Scientist: The target is large ribosomal subunit protein bL21 from Leptospirillum ferrooxidans: MAGFAVVRTGGKMYRVTPGQILVVEKIEGEGEVLLQEVLMVSDETGTVFAQGEKSIGVSVRAKILSQERDQKIIVFKKKKRKNYRRKQGHRQSVSRIRIEEIIRGA

The starting binder is an 89-residue minibinder: NFGAPMSEENIELLRDLIESVVEILEGKSPKIIIIKVIQMAKFLLYKFSGKAVVDVIEEFIEKNKDKKGSKFYKILRLLYTVVIRLINQ

This is the structural model for those sequences.
Amino acid sequence: MAGFAVVRTGGKMYRVTPGQILVVEKIEGEGEVLLQEVLMVSDETGTVFAQGEKSIGVSVRAKILSQERDQKIIVFKKKKRKNYRRKQGHRQSVSRIRIEEIIRGA
Amino acid sequence: NFGAPMSEENIELLRDLIESVVEILEGKSPKIIIIKVIQMAKFLLYKFSGKAVVDVIEEFIEKNKDKKGSKFYKILRLLYTVVIRLINQ
Repeated sequence: MAGFAVVRTGGKMYRVTPGQILVVEKIEGEGEVLLQEVLMVSDETGTVFAQGEKSIGVSVRAKILSQERDQKIIVFKKKKRKNYRRKQGHRQSVSRIRIEEIIRGA
Repeated sequence: NFGAPMSEENIELLRDLIESVVEILEGKSPKIIIIKVIQMAKFLLYKFSGKAVVDVIEEFIEKNKDKKGSKFYKILRLLYTVVIRLINQ
């Protein structure tokens, strides 16, 4: 089944395909999770885009593989000065997930 | 928010989306291509800044200008036309 979906979780958007492993903003829980904010899906049966905030009747089933803390690395560009008042080394809580299935008709 | 810069992650997603959808549309009939390009243009302008959408499409058009006969390029040009029309309405 060739195709992909775009999901939004934790305020970020991700392009996902079945079988893919990716790191996302922390999702609470363990085991399987259903990602319901699906913005679009495209495969051989068709391409569907969300309009506004409405669901397009597509969900993504995923499995949480681990709950992790990722270290945020602040990289200073050699060519430009940057003034940030943010704390360095602030860790982001993330979840490593595997995409199991893109479900139409949810 | 019109004034907020898009994150680099969102720009990469936009590139991936445009490339992936245009590649899929290469296999479709002209009628389906037109319908989906209009839908795609509206979606992109709703989810991303108009400037970012135009910039990425122009980047793809320039990258592929040696292949103006390709269906990929023709779909890019159609998408560009529709995006510009929607911005200027």

Where do they meet?

Colleague: On the target's strands, around F4, V6, R8, M13, R15, L39, M40, S42, T47 and F49, and on its loop from A50 to E53. The binder mainly presents its first two helices. Every structure and outcome here is a model's prediction, likely but unverified.

Scientist: What does K to Y at position 47 do, in the binder's second helix?

Colleague: It is predicted to be strongly advantageous, and this design becomes the current lead. K47 lies against the target's L39 but puts a positive charge near its R8. Tyrosine keeps the L39 contact and hydrogen bonds to the backbone of target G52. Removing the repulsion and adding that bond probably both help.

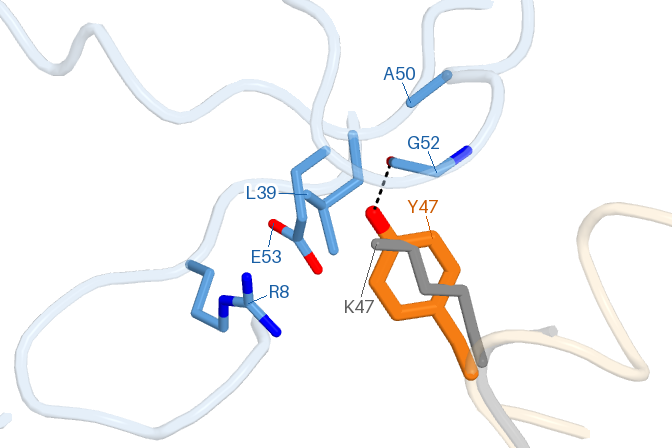
K to Y at position 47 near target R8, L39 and G52, with the old side chain gray, the new one orange and target residues blue. The close-ups each come from a single predicted structure, whose polar contacts are dashed; the discussion ignores those that don't recur across predictions.

Scientist: And R to K at position 77, in the fourth helix?

Colleague: The design scores level with the current lead, so R77 stays. Neither side chain has a lasting contact with the target, and the charge is conserved.

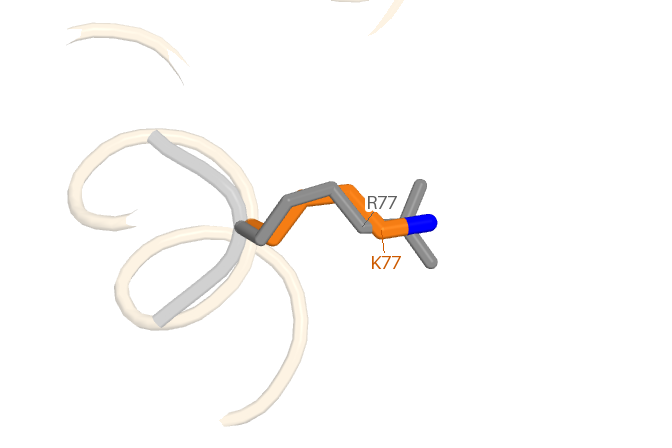
R to K at position 77, with no target residue near enough to draw.

Scientist: How about Y to Q at position 46, in the second helix?

Colleague: It is predicted to be tolerated, without displacing the current lead. Y46 rests on the target's G52 and hydrogen bonds to its E53. Glutamine bonds to the G52 backbone instead, which may make up for the lost ring.

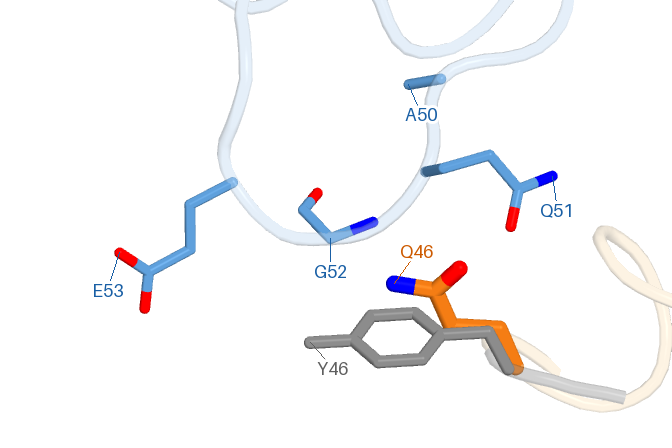
Y to Q at position 46 beside the target's A50 to E53 loop.

Scientist: What about L to H at position 17, in the first helix?

Colleague: That is predicted to destabilize the complex severely, and it is dropped. L17 nestles against the target's V6 and M40, while with histidine the model cannot place the binder reliably. A polar ring probably suits that greasy patch poorly.

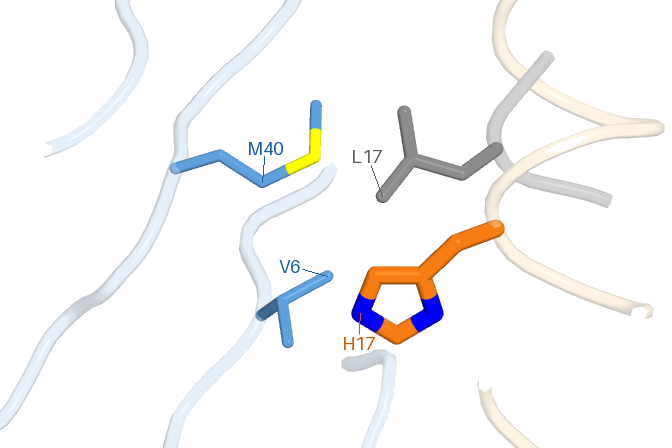
L to H at position 17 near target V6 and M40.

Scientist: Suppose we combine A to Q at position 4 with E to K at position 9?

Colleague: The score hardly moves, and neither swap is kept. These binder positions, in the opening loop and first helix, make no persistent target contact before or after. E9 pairs with the target's K12 in the starting design but not in the current lead, so that salt bridge looks dispensable.

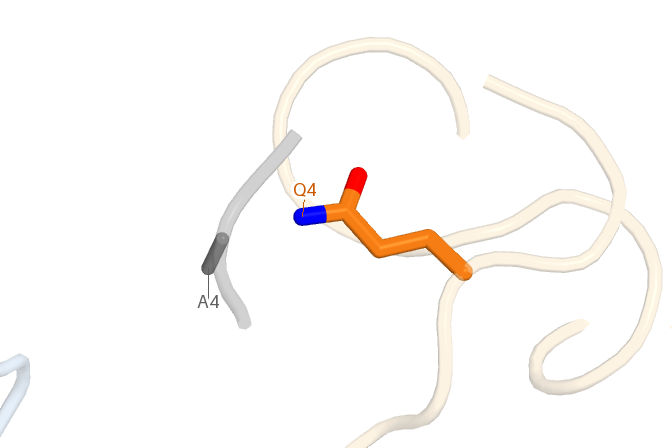
A to Q at position 4, with the old binder laid onto the new pose and no target residue close enough to show.

Scientist: What happens with L to V at position 13, Y to H at position 46 and Y to A at position 47?

Colleague: The design scores far below the current lead and is set aside. In the first helix, binder L13 touches the target's M13 and R15, whereas valine touches its M13 and V6. H46 stays on target G52 but loses the bond to E53. A47 gives up the target's L39 and G52 and only grazes its M13. Binder D16 gains a contact with target R15. Losing the tyrosine at 47 is a plausible cost, but this design alone cannot apportion blame.

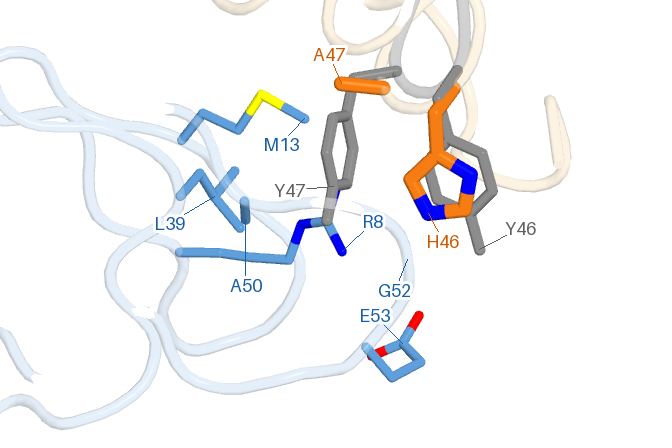
Y to A at position 47 and Y to H at position 46 near target M13, L39, G52 and E53.

Scientist: And F to L at position 48, in the loop after the second helix?

Colleague: It is predicted to be damaging, so F48 remains. Both side chains lie against the target's M13, so the contacts don't explain the loss. Perhaps a broad aromatic face covers methionine better.

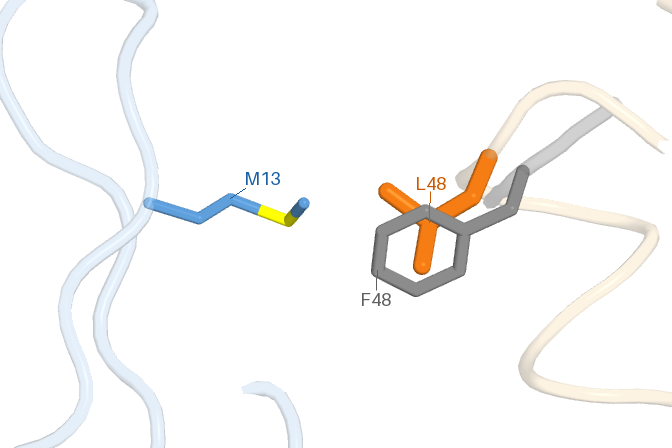
F to L at position 48 beside target M13.

Scientist: What if we take just L to V at position 13 and Y to H at position 46?

Colleague: This design scores below the current lead and is dropped. V13 keeps the target's M13 but loses its R15, and H46 again lacks the bond to target E53. New contacts from binder E9, D16 and Y47 to target K12, R15 and A50, respectively, don't compensate. The fall is smaller than when A47 is included, which suggests Y47 matters in its own right.

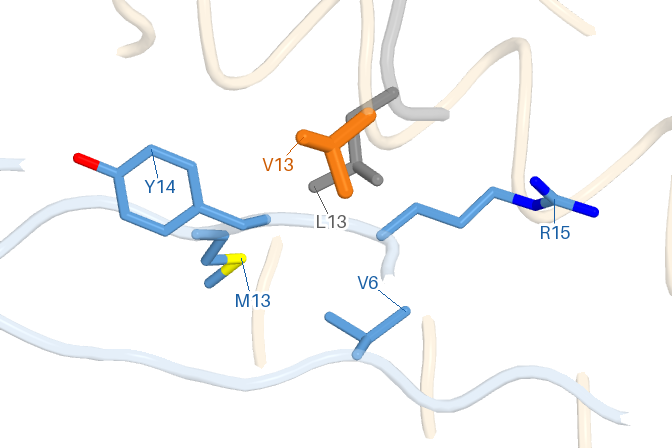
L to V at position 13 near target V6, M13, Y14 and R15.

Scientist: How does F to Y at position 43 fare, in the second helix?

Colleague: It is predicted to be highly damaging, and F43 stays. Phenylalanine sits among the target's L39, M40 and F49, but tyrosine leaves the binder with no dependable placement. The added hydroxyl may be crowded there, or buried without a hydrogen-bond partner.

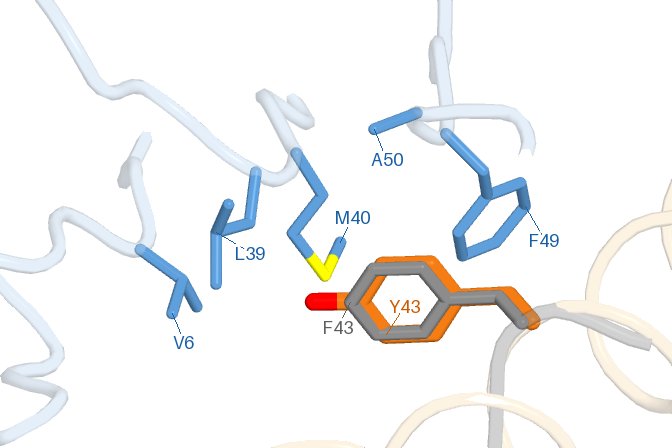
F to Y at position 43 among target V6, L39, M40 and F49.

Scientist: And E to R at position 9 with L to Q at position 13?

Colleague: Together they are predicted to destabilize the complex greatly, so neither is kept. Binder position 9 has no stable contact either way. Where L13 presses on the target's M13 and R15, glutamine only brushes those and Y14. Losing that nonpolar packing is the likelier cause, though the swaps aren't separated.

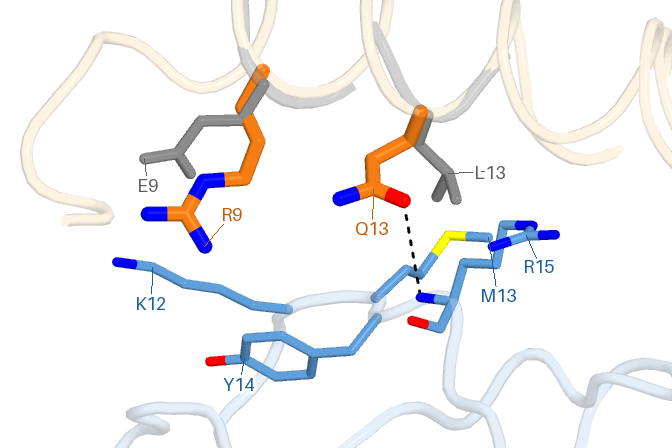
L to Q at position 13 and E to R at position 9 along target K12 to R15.

Scientist: What about K to S at position 28, in the loop after the first helix?

Colleague: The swap is predicted to be tolerated, and the current lead stands. K28 hydrogen bonds to the backbone of target E44, and serine loses that contact. A bond at the rim, competing with water, may be worth little.

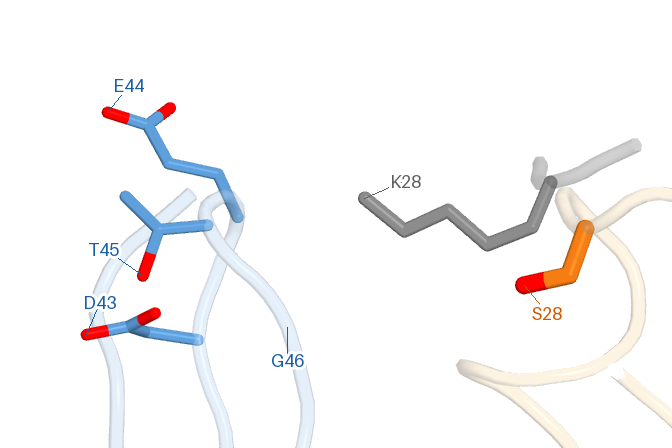
K to S at position 28 near target D43 to G46.

Scientist: Then N to V at position 10 with F to W at position 48?

Colleague: The design scores about the same and isn't adopted. Binder N10, in the first helix, only skims the target's M13, and valine has no regular contact. W48 rests on that methionine as phenylalanine does. Given the leucine result, this fits a preference for an aromatic ring at 48.

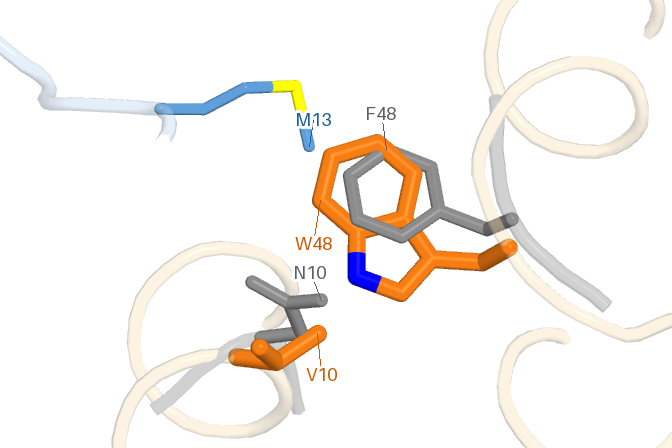
F to W at position 48 and N to V at position 10 around target M13.

Scientist: How about S to D at position 20 with M to F at position 40?

Colleague: The pair is predicted to stabilize the complex, making this design the current lead. In the first helix, binder S20 touches the target's F4 and hydrogen bonds to its R15. Aspartate keeps the F4 contact and turns the bond into a salt bridge. In the second helix, F40 replaces the binder's methionine against target F49, bringing ring against ring. Either swap could supply the gain.

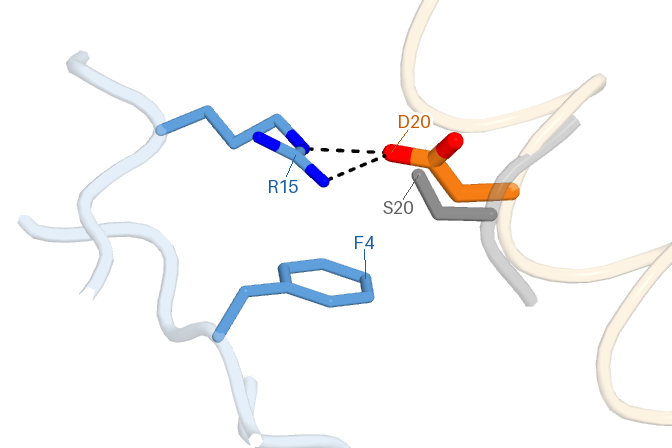
S to D at position 20 beside target F4 and R15.

Scientist: And V to Y at position 21, in the first helix?

Colleague: It scores below the current lead, so V21 stays. Valine touches the target's F49, and tyrosine also reaches its M40 and T47. However, binder L17 loses target M40, and binder D20 loses target F4. The bulky ring seems to push its neighbours out of place.

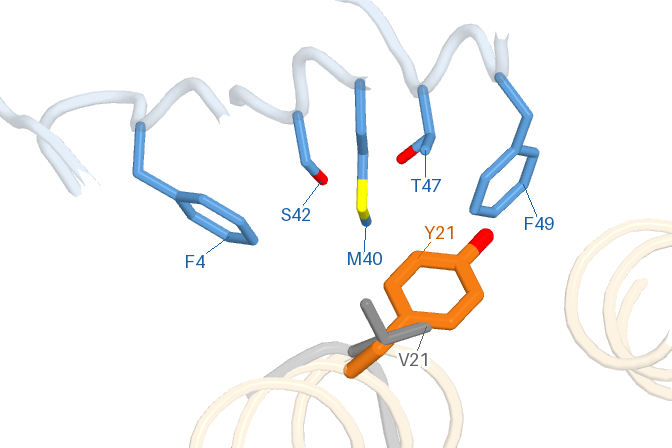
V to Y at position 21 near target F4, M40, T47 and F49.

Scientist: What comes of Q to V at position 39 with F to Q at position 40?

Colleague: The combination is predicted to be very damaging and is discarded. Binder Q39 and F40 both lean on the target's F49, and after the swaps no trustworthy arrangement emerges. Poorer cover for that ring is a reasonable guess, though either swap could be responsible.

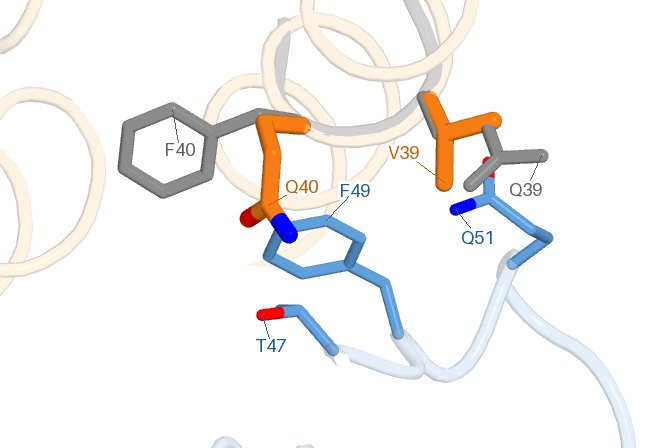
Q to V at position 39 and F to Q at position 40 near target T47, F49 and Q51, with the variant laid onto the earlier design's pose.

Scientist: And I to L at position 61, in the third helix?

Colleague: The prediction is neutral, so I61 is retained. These similar side chains both lack any sustained target contact.

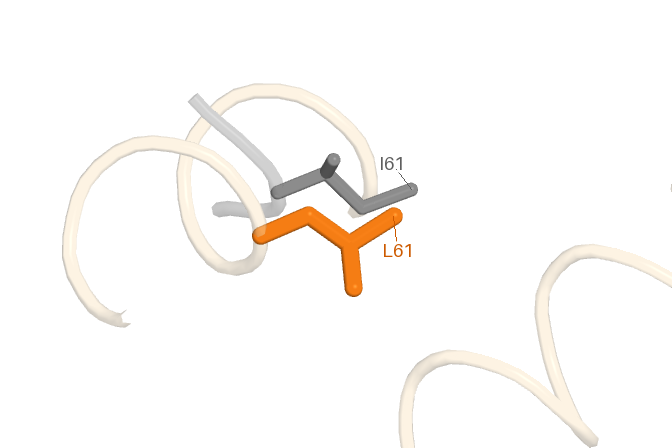
I to L at position 61, with no target residue within drawing range.

Scientist: What does L to V at position 17 do?

Colleague: It is predicted to be tolerated, leaving the current lead unchanged. Here L17 fits against the target's F4, V6 and M40, which the shorter valine only just reaches. Set beside histidine, this suggests that nonpolar character matters more than a snug fit.

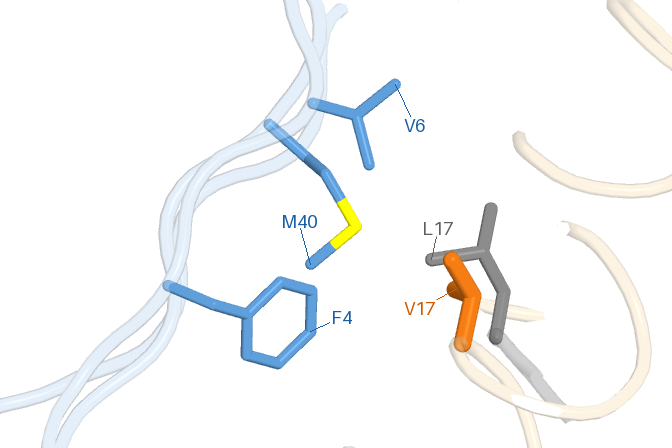
L to V at position 17 near target F4, V6 and M40.

Scientist: What about I to V at position 24, V to T at position 53 and R to K at position 85?

Colleague: This design scores above the current lead and replaces it. In the first helix, binder I24 lightly touches the target's F4, S42 and T47, and valine keeps only the faint S42 and T47 contacts. Positions 53 and 85, in the third and fourth helices, have no consistent target contact before or after. The contacts don't explain the gain, and no single swap can be credited.

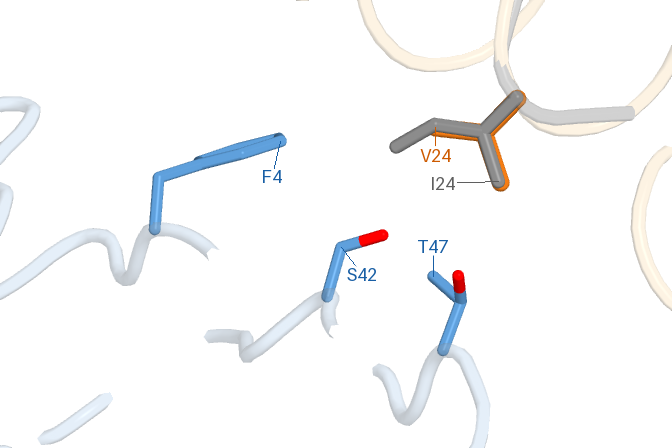
I to V at position 24 near target F4, S42 and T47.

Scientist: Which design is best overall?

Colleague: That one, which scores far above the start and has a confidently predicted interface. It carries D20, V24, F40, Y47, T53 and K85: NFGAPMSEENIELLRDLIEDVVEVLEGKSPKIIIIKVIQFAKFLLYYFSGKATVDVIEEFIEKNKDKKGSKFYKILRLLYTVVIKLINQ

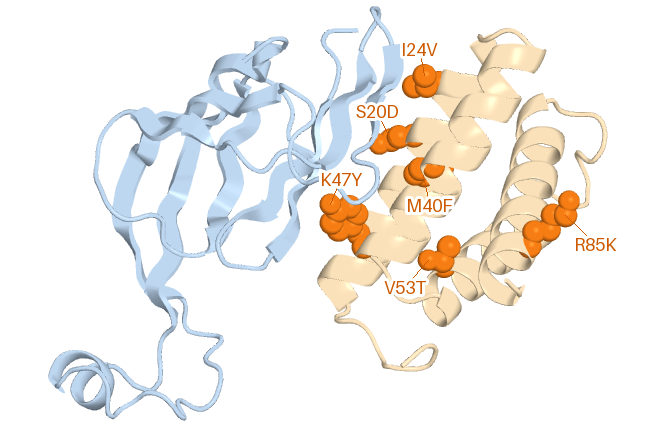
The final complex, with the target pale blue, the binder pale orange and side chains that differ from the start as orange spheres.

Scientist: So what does this target want from a binder?

Colleague: The predictions favor nonpolar cover for its strands. That means binder F43 against target L39, M40 and F49, leucine or valine at 17 against target V6 and M40, and binder V21, Q39 and F40 around target F49. Around the target's M13, they favor leucine at 13, an aromatic ring at 48, and tyrosine at 47, which also covers target L39.

Polar contacts border that patch. Binder D20 pairs with the target's R15, although its benefit is only seen together with F40, and binder K36 bonds to the backbone of target T47. Position 46 accepts tyrosine or glutamine beside target G52, while the bond from binder K28 appears optional.

The predictions argue against a positive charge near the target's R8, histidine at binder position 17, an added hydroxyl at 43 and a bulky ring at 21. Designs with a shorter or polar side chain at 13, alanine at 47, or valine and glutamine at 39 and 40 also score lower, though each of those comes with other swaps.